Fitting a nanobody to an acidic loop on a Rhodococcus cupin

The chemical problem at this site was that greasy and charged groups sat side by side. The target, a cupin type-2 domain-containing protein from Rhodococcus, presented a loop that mixed aliphatic side chains with carboxylates and accessible backbone. Next to it lay a hydrophobic patch of strand residues and a second loop carrying an arginine. A binder had to cover the nonpolar parts while accommodating the polar groups among them.

Target sequence: MHGLDFETGRVEFDPLVDTGEFAPHHKGWIEHVTIECGELEIALEGHSYYLGEGDALYFESDVTHAFRNPGRVMTVAYIVMSGGRQLL

Starting nanobody (VHH): EVQLVESGGGLVQPGGSLRLSCAASGGTEPITSWGWFRQAPGKEREFVAAIRLSDGDTAYADSVKGRFTISADNSKNTAYLQMNSLKPEDTAVYYCAKPSNPYGDDWGQGTLVTVSS

Computed backbone of the complex, before any changes:
């Protein structure tokens, strides 16, 4: 079944890890990030959003973005990615 | 098709030193950070050290602070772990890792360090 895609992953961000910038996804892609433990910096178009345990951020991922762990402990996050629907 | 290859492991007496290297090949993306991890027999893999290449900041597990030093040479896509004052408790397979796009890490195959008299 195509036309509605969800990708869910548990992601570990080790201390000081910097993913580097991701290329923008297609328009209509959305990322929903929830922090289980640790800290995460989410950089969107050069603006940084800092999340701690229990925080969440939802954003349209058709812009350049990066994830960074600014802390000294591992960060565990859950990331749900969903794309635009192609109903044919 | 990024490959990470660790080297420099071996048998060393307590109090000795080893220097581990991790070389990356096959990738086209800039490396932004490195991590070192270890796994002793029967234990979970644990964090050892990390370096963020944008500013050179480093982090260490408490058990290795003051004894281990992480560094990197960007011109060679290589990370290093200088291990001094080695203890039997440092015996493990050591792994390097770097971020992979879009998520997760690329891992090496590991190099065995044995600290024993």
């Amino acid at each position: 079944m195509h036309g509605l895609d969800f990708e869910t992953g548990r992601v570990e961000f080790d201390p000081l890890v910097d993913t580097g910038e991701f290329a923008p996804h297609h328009k209509g892609w959305i990322e929903h990030v929830t922090i289980e433990c640790g800290e995460l910096e989410i950089a969107l178009e050069g603006h940084s959003y800092y999340l701690g345990e229990g925080d969440a951020l939802y954003f349209e991922s058709d812009v350049t973005h990066a994830f960074r762990n600014p802390g000294r402990v591992m960060t565990v996050a859950y990331i749900v990615m969903s794309g635009g629907r192609q109903l044919l | 098709e990024v490959q990470l290859v660790e080297s420099g492991g071996g048998l060393v007496q307590p109090g000795g030193s080893l220097r581990l290297s991790c070389a990356a090949s096959g990738g086209t993306e800039p490396i932004t950070s490195w991590g070192w991890f270890r796994q002793a027999p029967g234990k979970e893999r644990e964090f050892v050290a990390a370096i963020r290449l944008s500013d050179g900041d480093t982090a260490y597990a408490d058990s290795v602070k003051g004894r281990f030093t992480i560094s990197a040479d960007n011109s060679k896509n290589t990370a290093y772990l200088q291990m001094n004052s080695l203890k039997p408790e440092d015996t493990a397979v050591y792994y390097c890792a770097k971020p992979s796009n879009p998520y997760g890490d690329d891992w090496g195959q590991g190099t065995l360090v044995t600290v024993s008299s």

None of this was measured: the structures were predicted, and every effect on binding was a computational judgement drawn from how a model rated the interface. Each candidate was made from the current lead, meaning the best design up to that point. Numbering runs sequentially along each chain and follows no antibody scheme.

1. D57A, in CDR2, ranked lower than the starting design. The aspartate had rested against target L16 and formed a salt bridge with target R72. With alanine, the nanobody could not be placed reliably. A methyl group cannot pair with an arginine, so loss of the salt bridge was the likely cost.

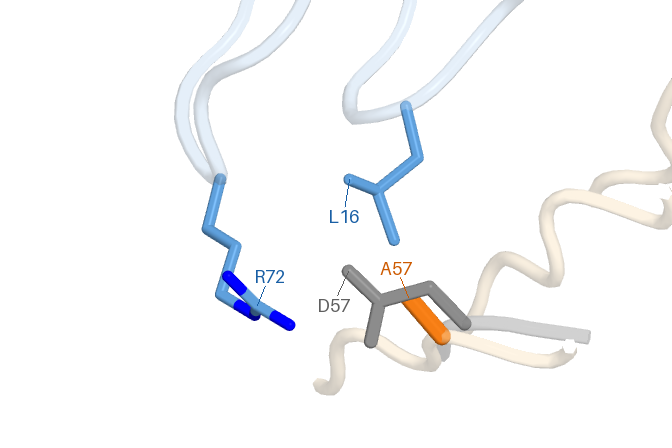
D57A beside target L16 and R72, with the old side chain in gray, the new one in orange and target residues in blue. These views use one predicted model apiece and draw its polar contacts as dashes; the text follows the consensus of the predictions, so the two can differ.

2. Y103W, in CDR3, was predicted to be neutral. The tyrosine had lain against target F22, F67, I79 and M81 and hydrogen-bonded to target E31. Tryptophan kept F22, F67 and I79 but gave up M81 and the hydrogen bond. Its larger ring may have offset those losses, but the tyrosine stayed.

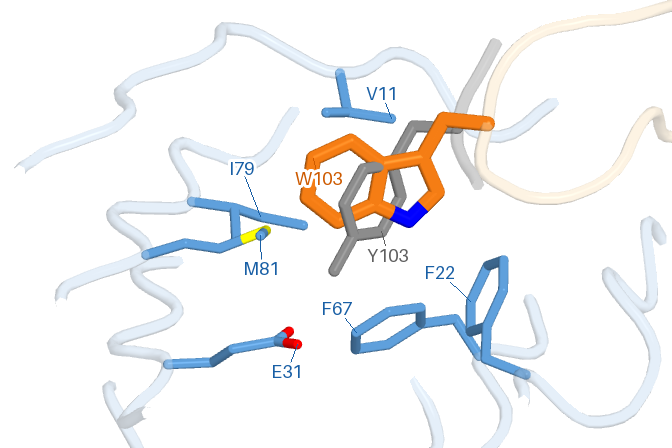
Y103W among target V11, F22, E31, F67, I79 and M81.

3. S33R, in CDR1, ranked far lower. The serine had nestled against target V17 and hydrogen-bonded to the backbone of target D18, whereas the arginine variant gave no trustworthy binding mode. An acidic loop might seem to invite a positive charge, but a position so close to the target backbone probably lacked room for arginine.

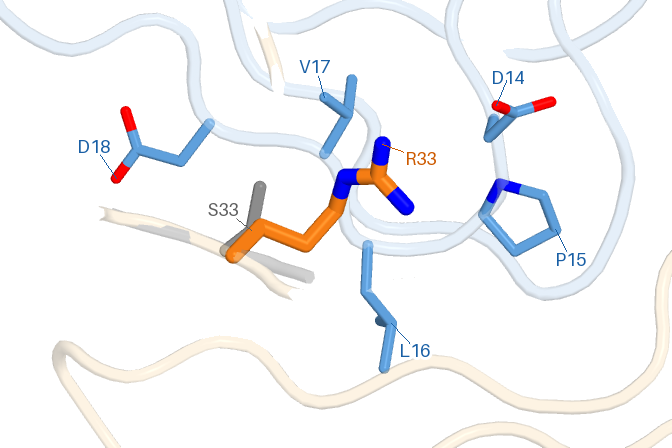
S33R alongside the target stretch from D14 to D18.

4. D105N, in CDR3, was predicted to be beneficial and became the current lead. The binder's aspartate had sat near target D14, putting like charges together, and asparagine hydrogen-bonded to that same residue. The amide is nearly the same size but is uncharged and can donate a hydrogen bond, so the swap plausibly turned repulsion into attraction.

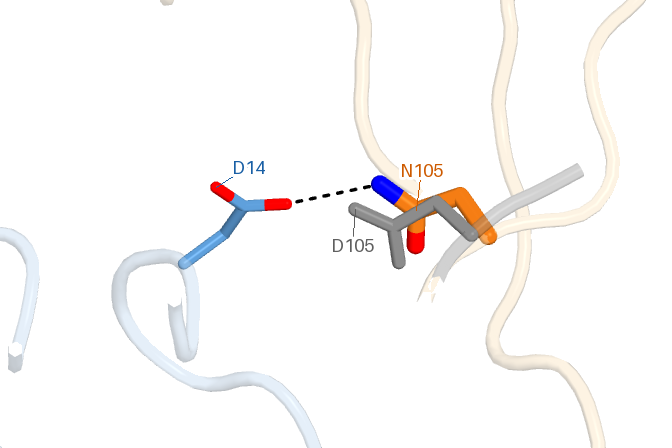
D105N opposite target D14.

5. T58P, in CDR2, ranked far below the new lead. The backbone hydrogen bond to target R72 was present with either residue, and binder T32 even gained contact with target G20, so the contacts did not explain the drop. Proline restricts backbone angles and removes an amide hydrogen, which may have strained the nanobody itself.

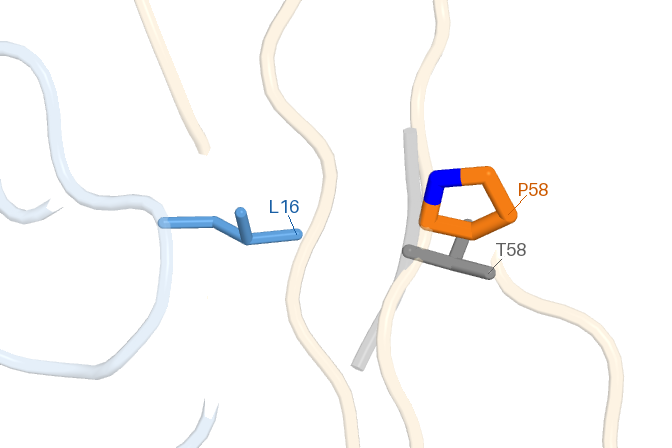
T58P near target L16.

6. T32S, in CDR1, left the ranking about where it was and was not kept. Threonine had both touched target D18 and hydrogen-bonded to its backbone, while serine kept only the packing. Elsewhere, binder P102 lost contact with target F22. Neither lost interaction seemed to carry much weight.

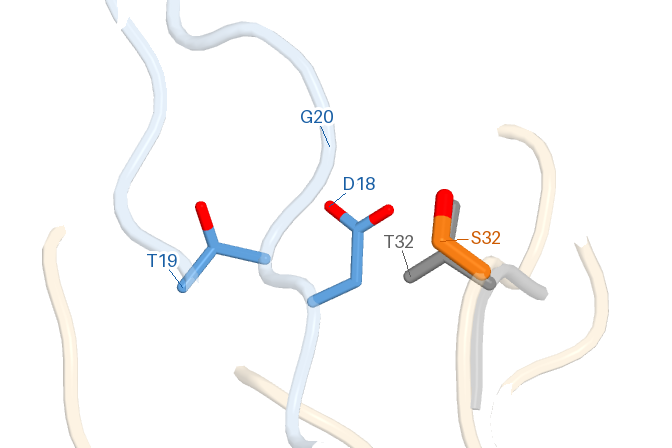
T32S with target D18, T19 and G20.

7. Y103W, this time on the lead carrying D105N, was again predicted to be neutral. In this background the tyrosine contacted target V11, F67 and I79, and tryptophan kept these and added M81. The extra reach brought no predicted gain, suggesting that either aromatic ring covered the patch adequately. The tyrosine remained.

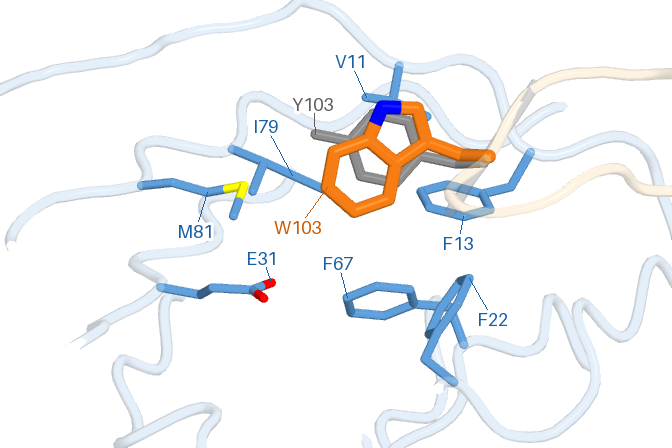
Y103W surrounded by target V11, F13, F22, E31, F67, I79 and M81.

8. A59P, in CDR2, was predicted to be strongly deleterious. The alanine had been tucked against target L16 and R72, and with proline no dependable complex emerged. As at neighbouring position 58, the ring may have been incompatible with the backbone shape that this segment needed.

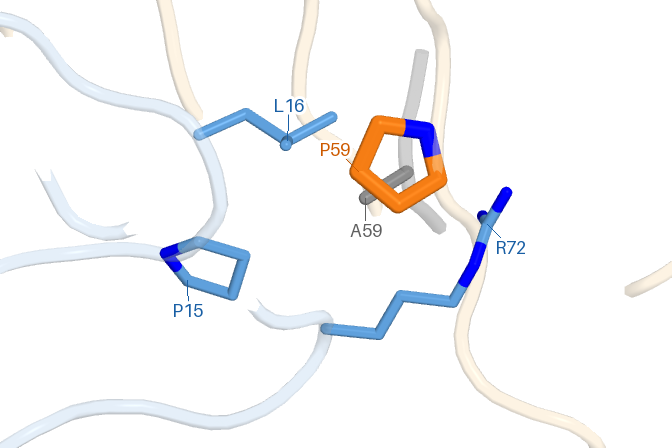
A59P next to target P15, L16 and R72.

9. E29R, in CDR1, ranked higher and was carried forward with D105N. The glutamate had made no consistent contact with the target, but arginine hydrogen-bonded to the backbone of target T19 and E21. Its long side chain ends in donors well suited to backbone carbonyls. Reversing a negative charge near an acidic loop may also have helped.

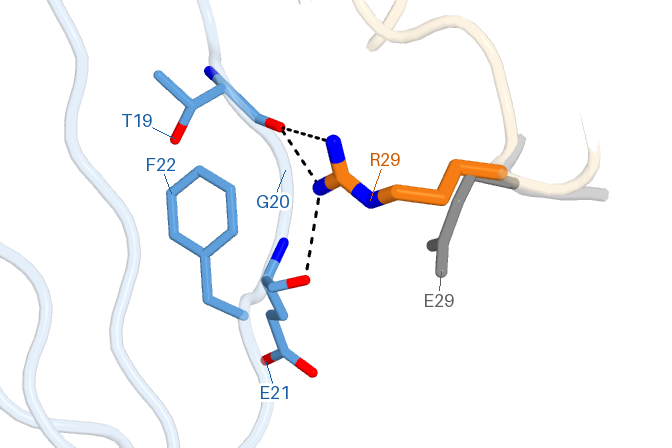
E29R with target T19, G20, E21 and F22.

10. D57E ranked level with the current lead and was not adopted. Glutamate preserved the salt bridge to target R72 but no longer leaned on target L16, while binder P102 picked up target F67. Set beside the alanine result, this suggested that the negative charge mattered more than the exact length of the side chain.

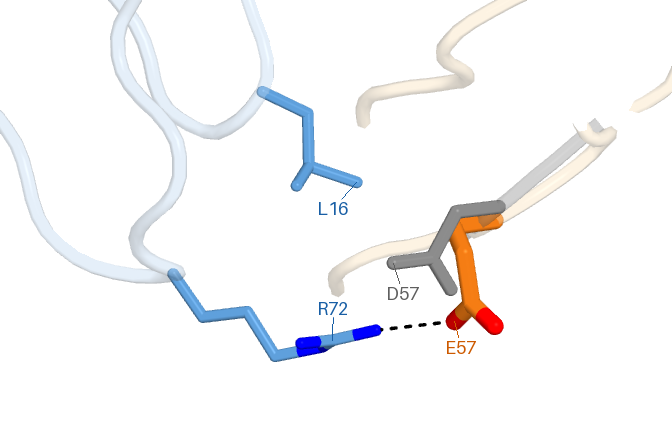
D57E beside target L16 and R72.

11. P102A, in CDR3, came out as neutral in the prediction, so the proline stayed. It had rested on target F22, which the smaller alanine only grazed. Apparently neither that contact nor the proline's rigidity was essential.

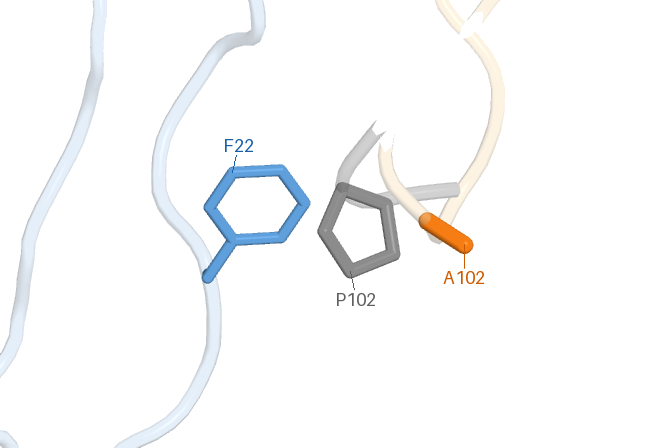
P102A near target F22.

12. With D57Y, the design ranked far lower. The swap removed the aspartate that touched target L16 and paired with target R72, and the variant had no convincing placement on the target. Tyrosine, like alanine, lacks the charge, and its added bulk may explain why it fared even worse.

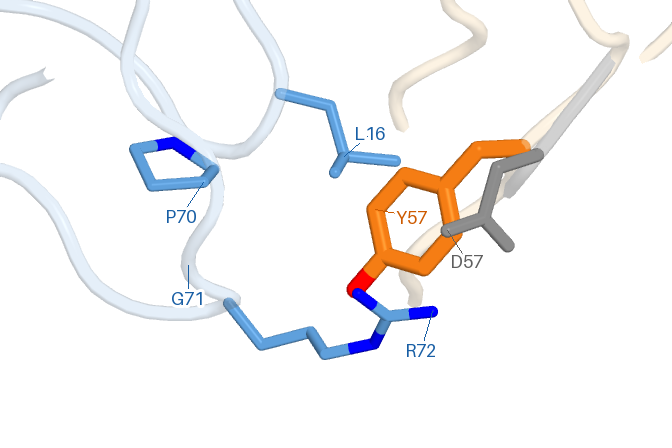
D57Y overlaid on the earlier design's pose, with target L16, P70, G71 and R72.

13. A59M was predicted to be deleterious. Methionine kept the alanine's contacts with target L16 and R72 and added target P15, while binder T32 gained a hydrogen bond to the backbone of target G20. Those gains left the result unexplained. One possibility was that a long, flexible side chain crowded a spot sized for a methyl group.

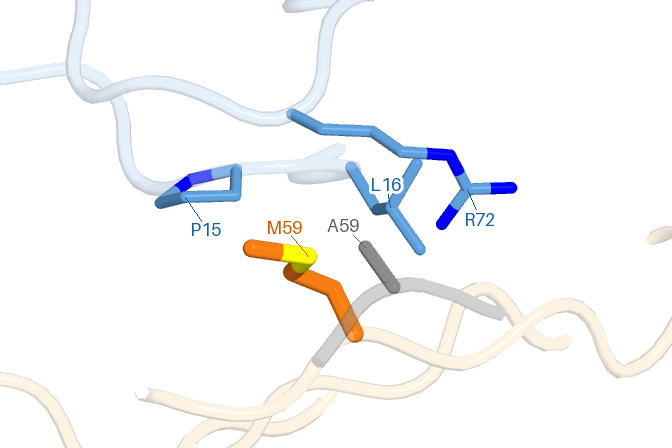
A59M among target P15, L16 and R72.

14. R52I, in CDR2, ranked far lower than the current lead. The arginine had lain against target L16, and the isoleucine variant could not be positioned with confidence. Isoleucine looks like a natural partner for leucine, but its short, branched shape may have failed to reproduce the reach of arginine. The lost charge could also have mattered.

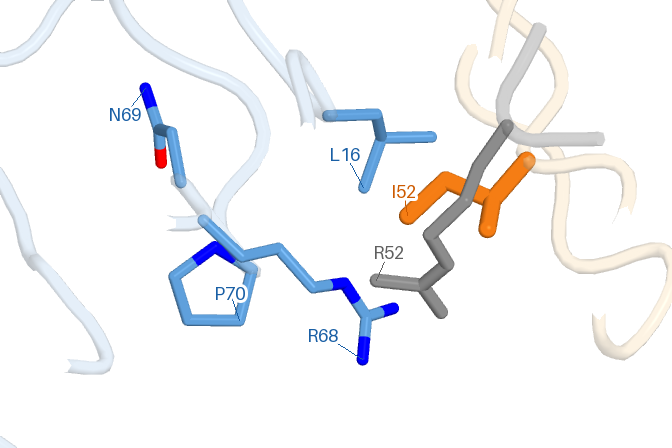
R52I with target L16, R68, N69 and P70.

15. T32I was predicted to be neutral and was set aside. Isoleucine kept the threonine's packing against target D18, lost its hydrogen bond to the D18 backbone and added contact with target G20. This agreed with the serine result, where the same hydrogen bond had appeared dispensable.

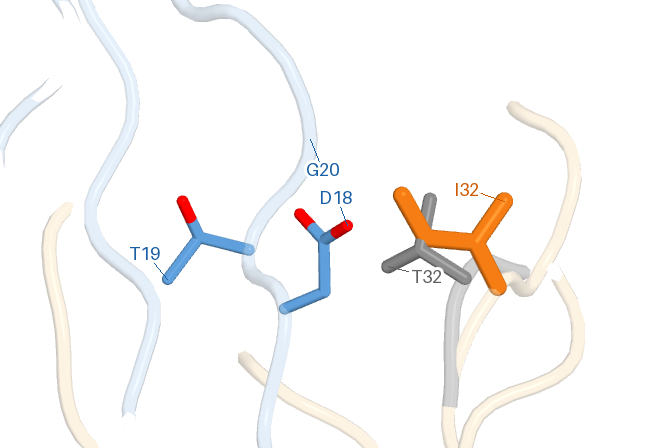
T32I alongside target D18, T19 and G20.

16. Y103K ranked lower. Lysine still reached target V11 and F67 but lost the tyrosine's contact with target I79. Since tryptophan had been tolerated, the likely problem was exchanging a broad ring for a thin chain that brought a charge into a largely hydrophobic patch.

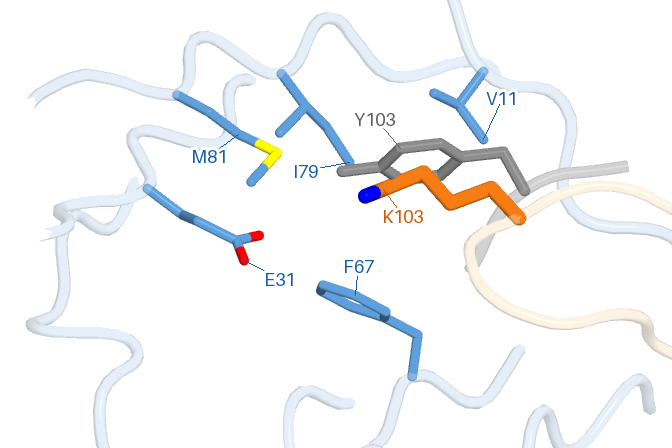
Y103K among target V11, E31, F67, I79 and M81.

17. T32H ranked higher and became the current lead. Histidine gave up the threonine's hydrogen bond and lay against target D18 and G20, while binder S33 gained packing against D18. Isoleucine had touched the same residues with no predicted benefit, so reaching G20 was not a sufficient explanation. The flat, polar ring may have fitted the loop better and helped its neighbour settle in.

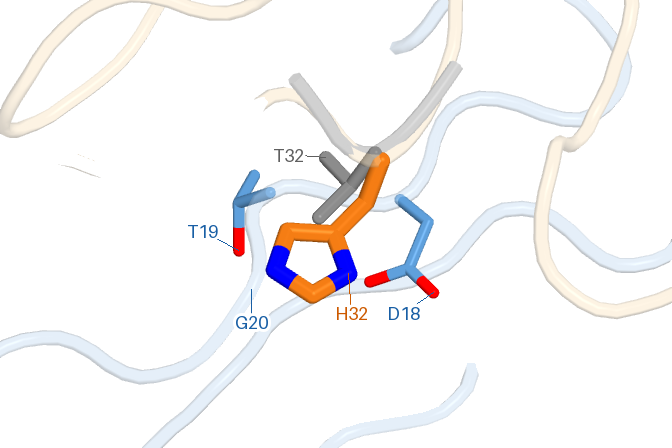
T32H with target D18, T19 and G20.

The best design overall was E29R/T32H/D105N. It ranked far higher than the start, although its modelled interface was only moderately confident.

Final sequence: EVQLVESGGGLVQPGGSLRLSCAASGGTRPIHSWGWFRQAPGKEREFVAAIRLSDGDTAYADSVKGRFTISADNSKNTAYLQMNSLKPEDTAVYYCAKPSNPYGNDWGQGTLVTVSS

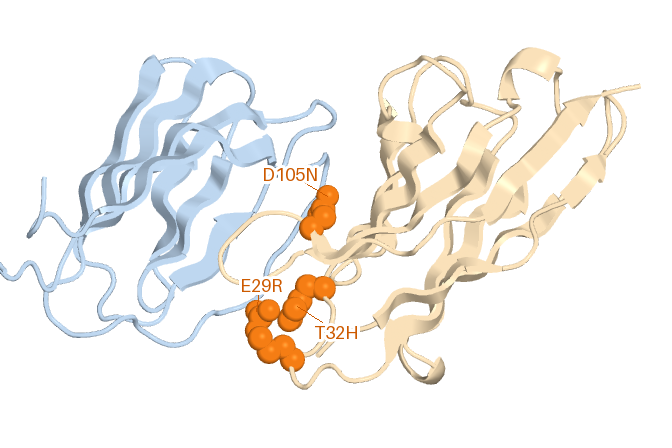
The whole final complex, with the target in pale blue, the binder in pale orange and the side chains of E29R/T32H/D105N as orange spheres.

Along the target's acidic loop, the predictions favor hydrogen-bond donors in place of the binder's own carboxylates: asparagine at 105 facing target D14, and arginine at 29 reaching the target backbone from T19 to E21. They also favor histidine at binder position 32 and a small serine at 33, close against target D18. Binder F37, F47 and P99 touched this loop too, but were never varied.

On the hydrophobic strands, the predictions favor an aromatic ring at binder position 103, with tyrosine and tryptophan about equal, while 102 accepts proline or alanine. Around target L16 and R72, they favor keeping the binder's arginine at 52, an acid of either length at 57 and a small alanine at 59. The changes they disfavor are removing the charge at 57, proline at 58 or 59, long side chains at 33 or 59, isoleucine at 52 and lysine at 103.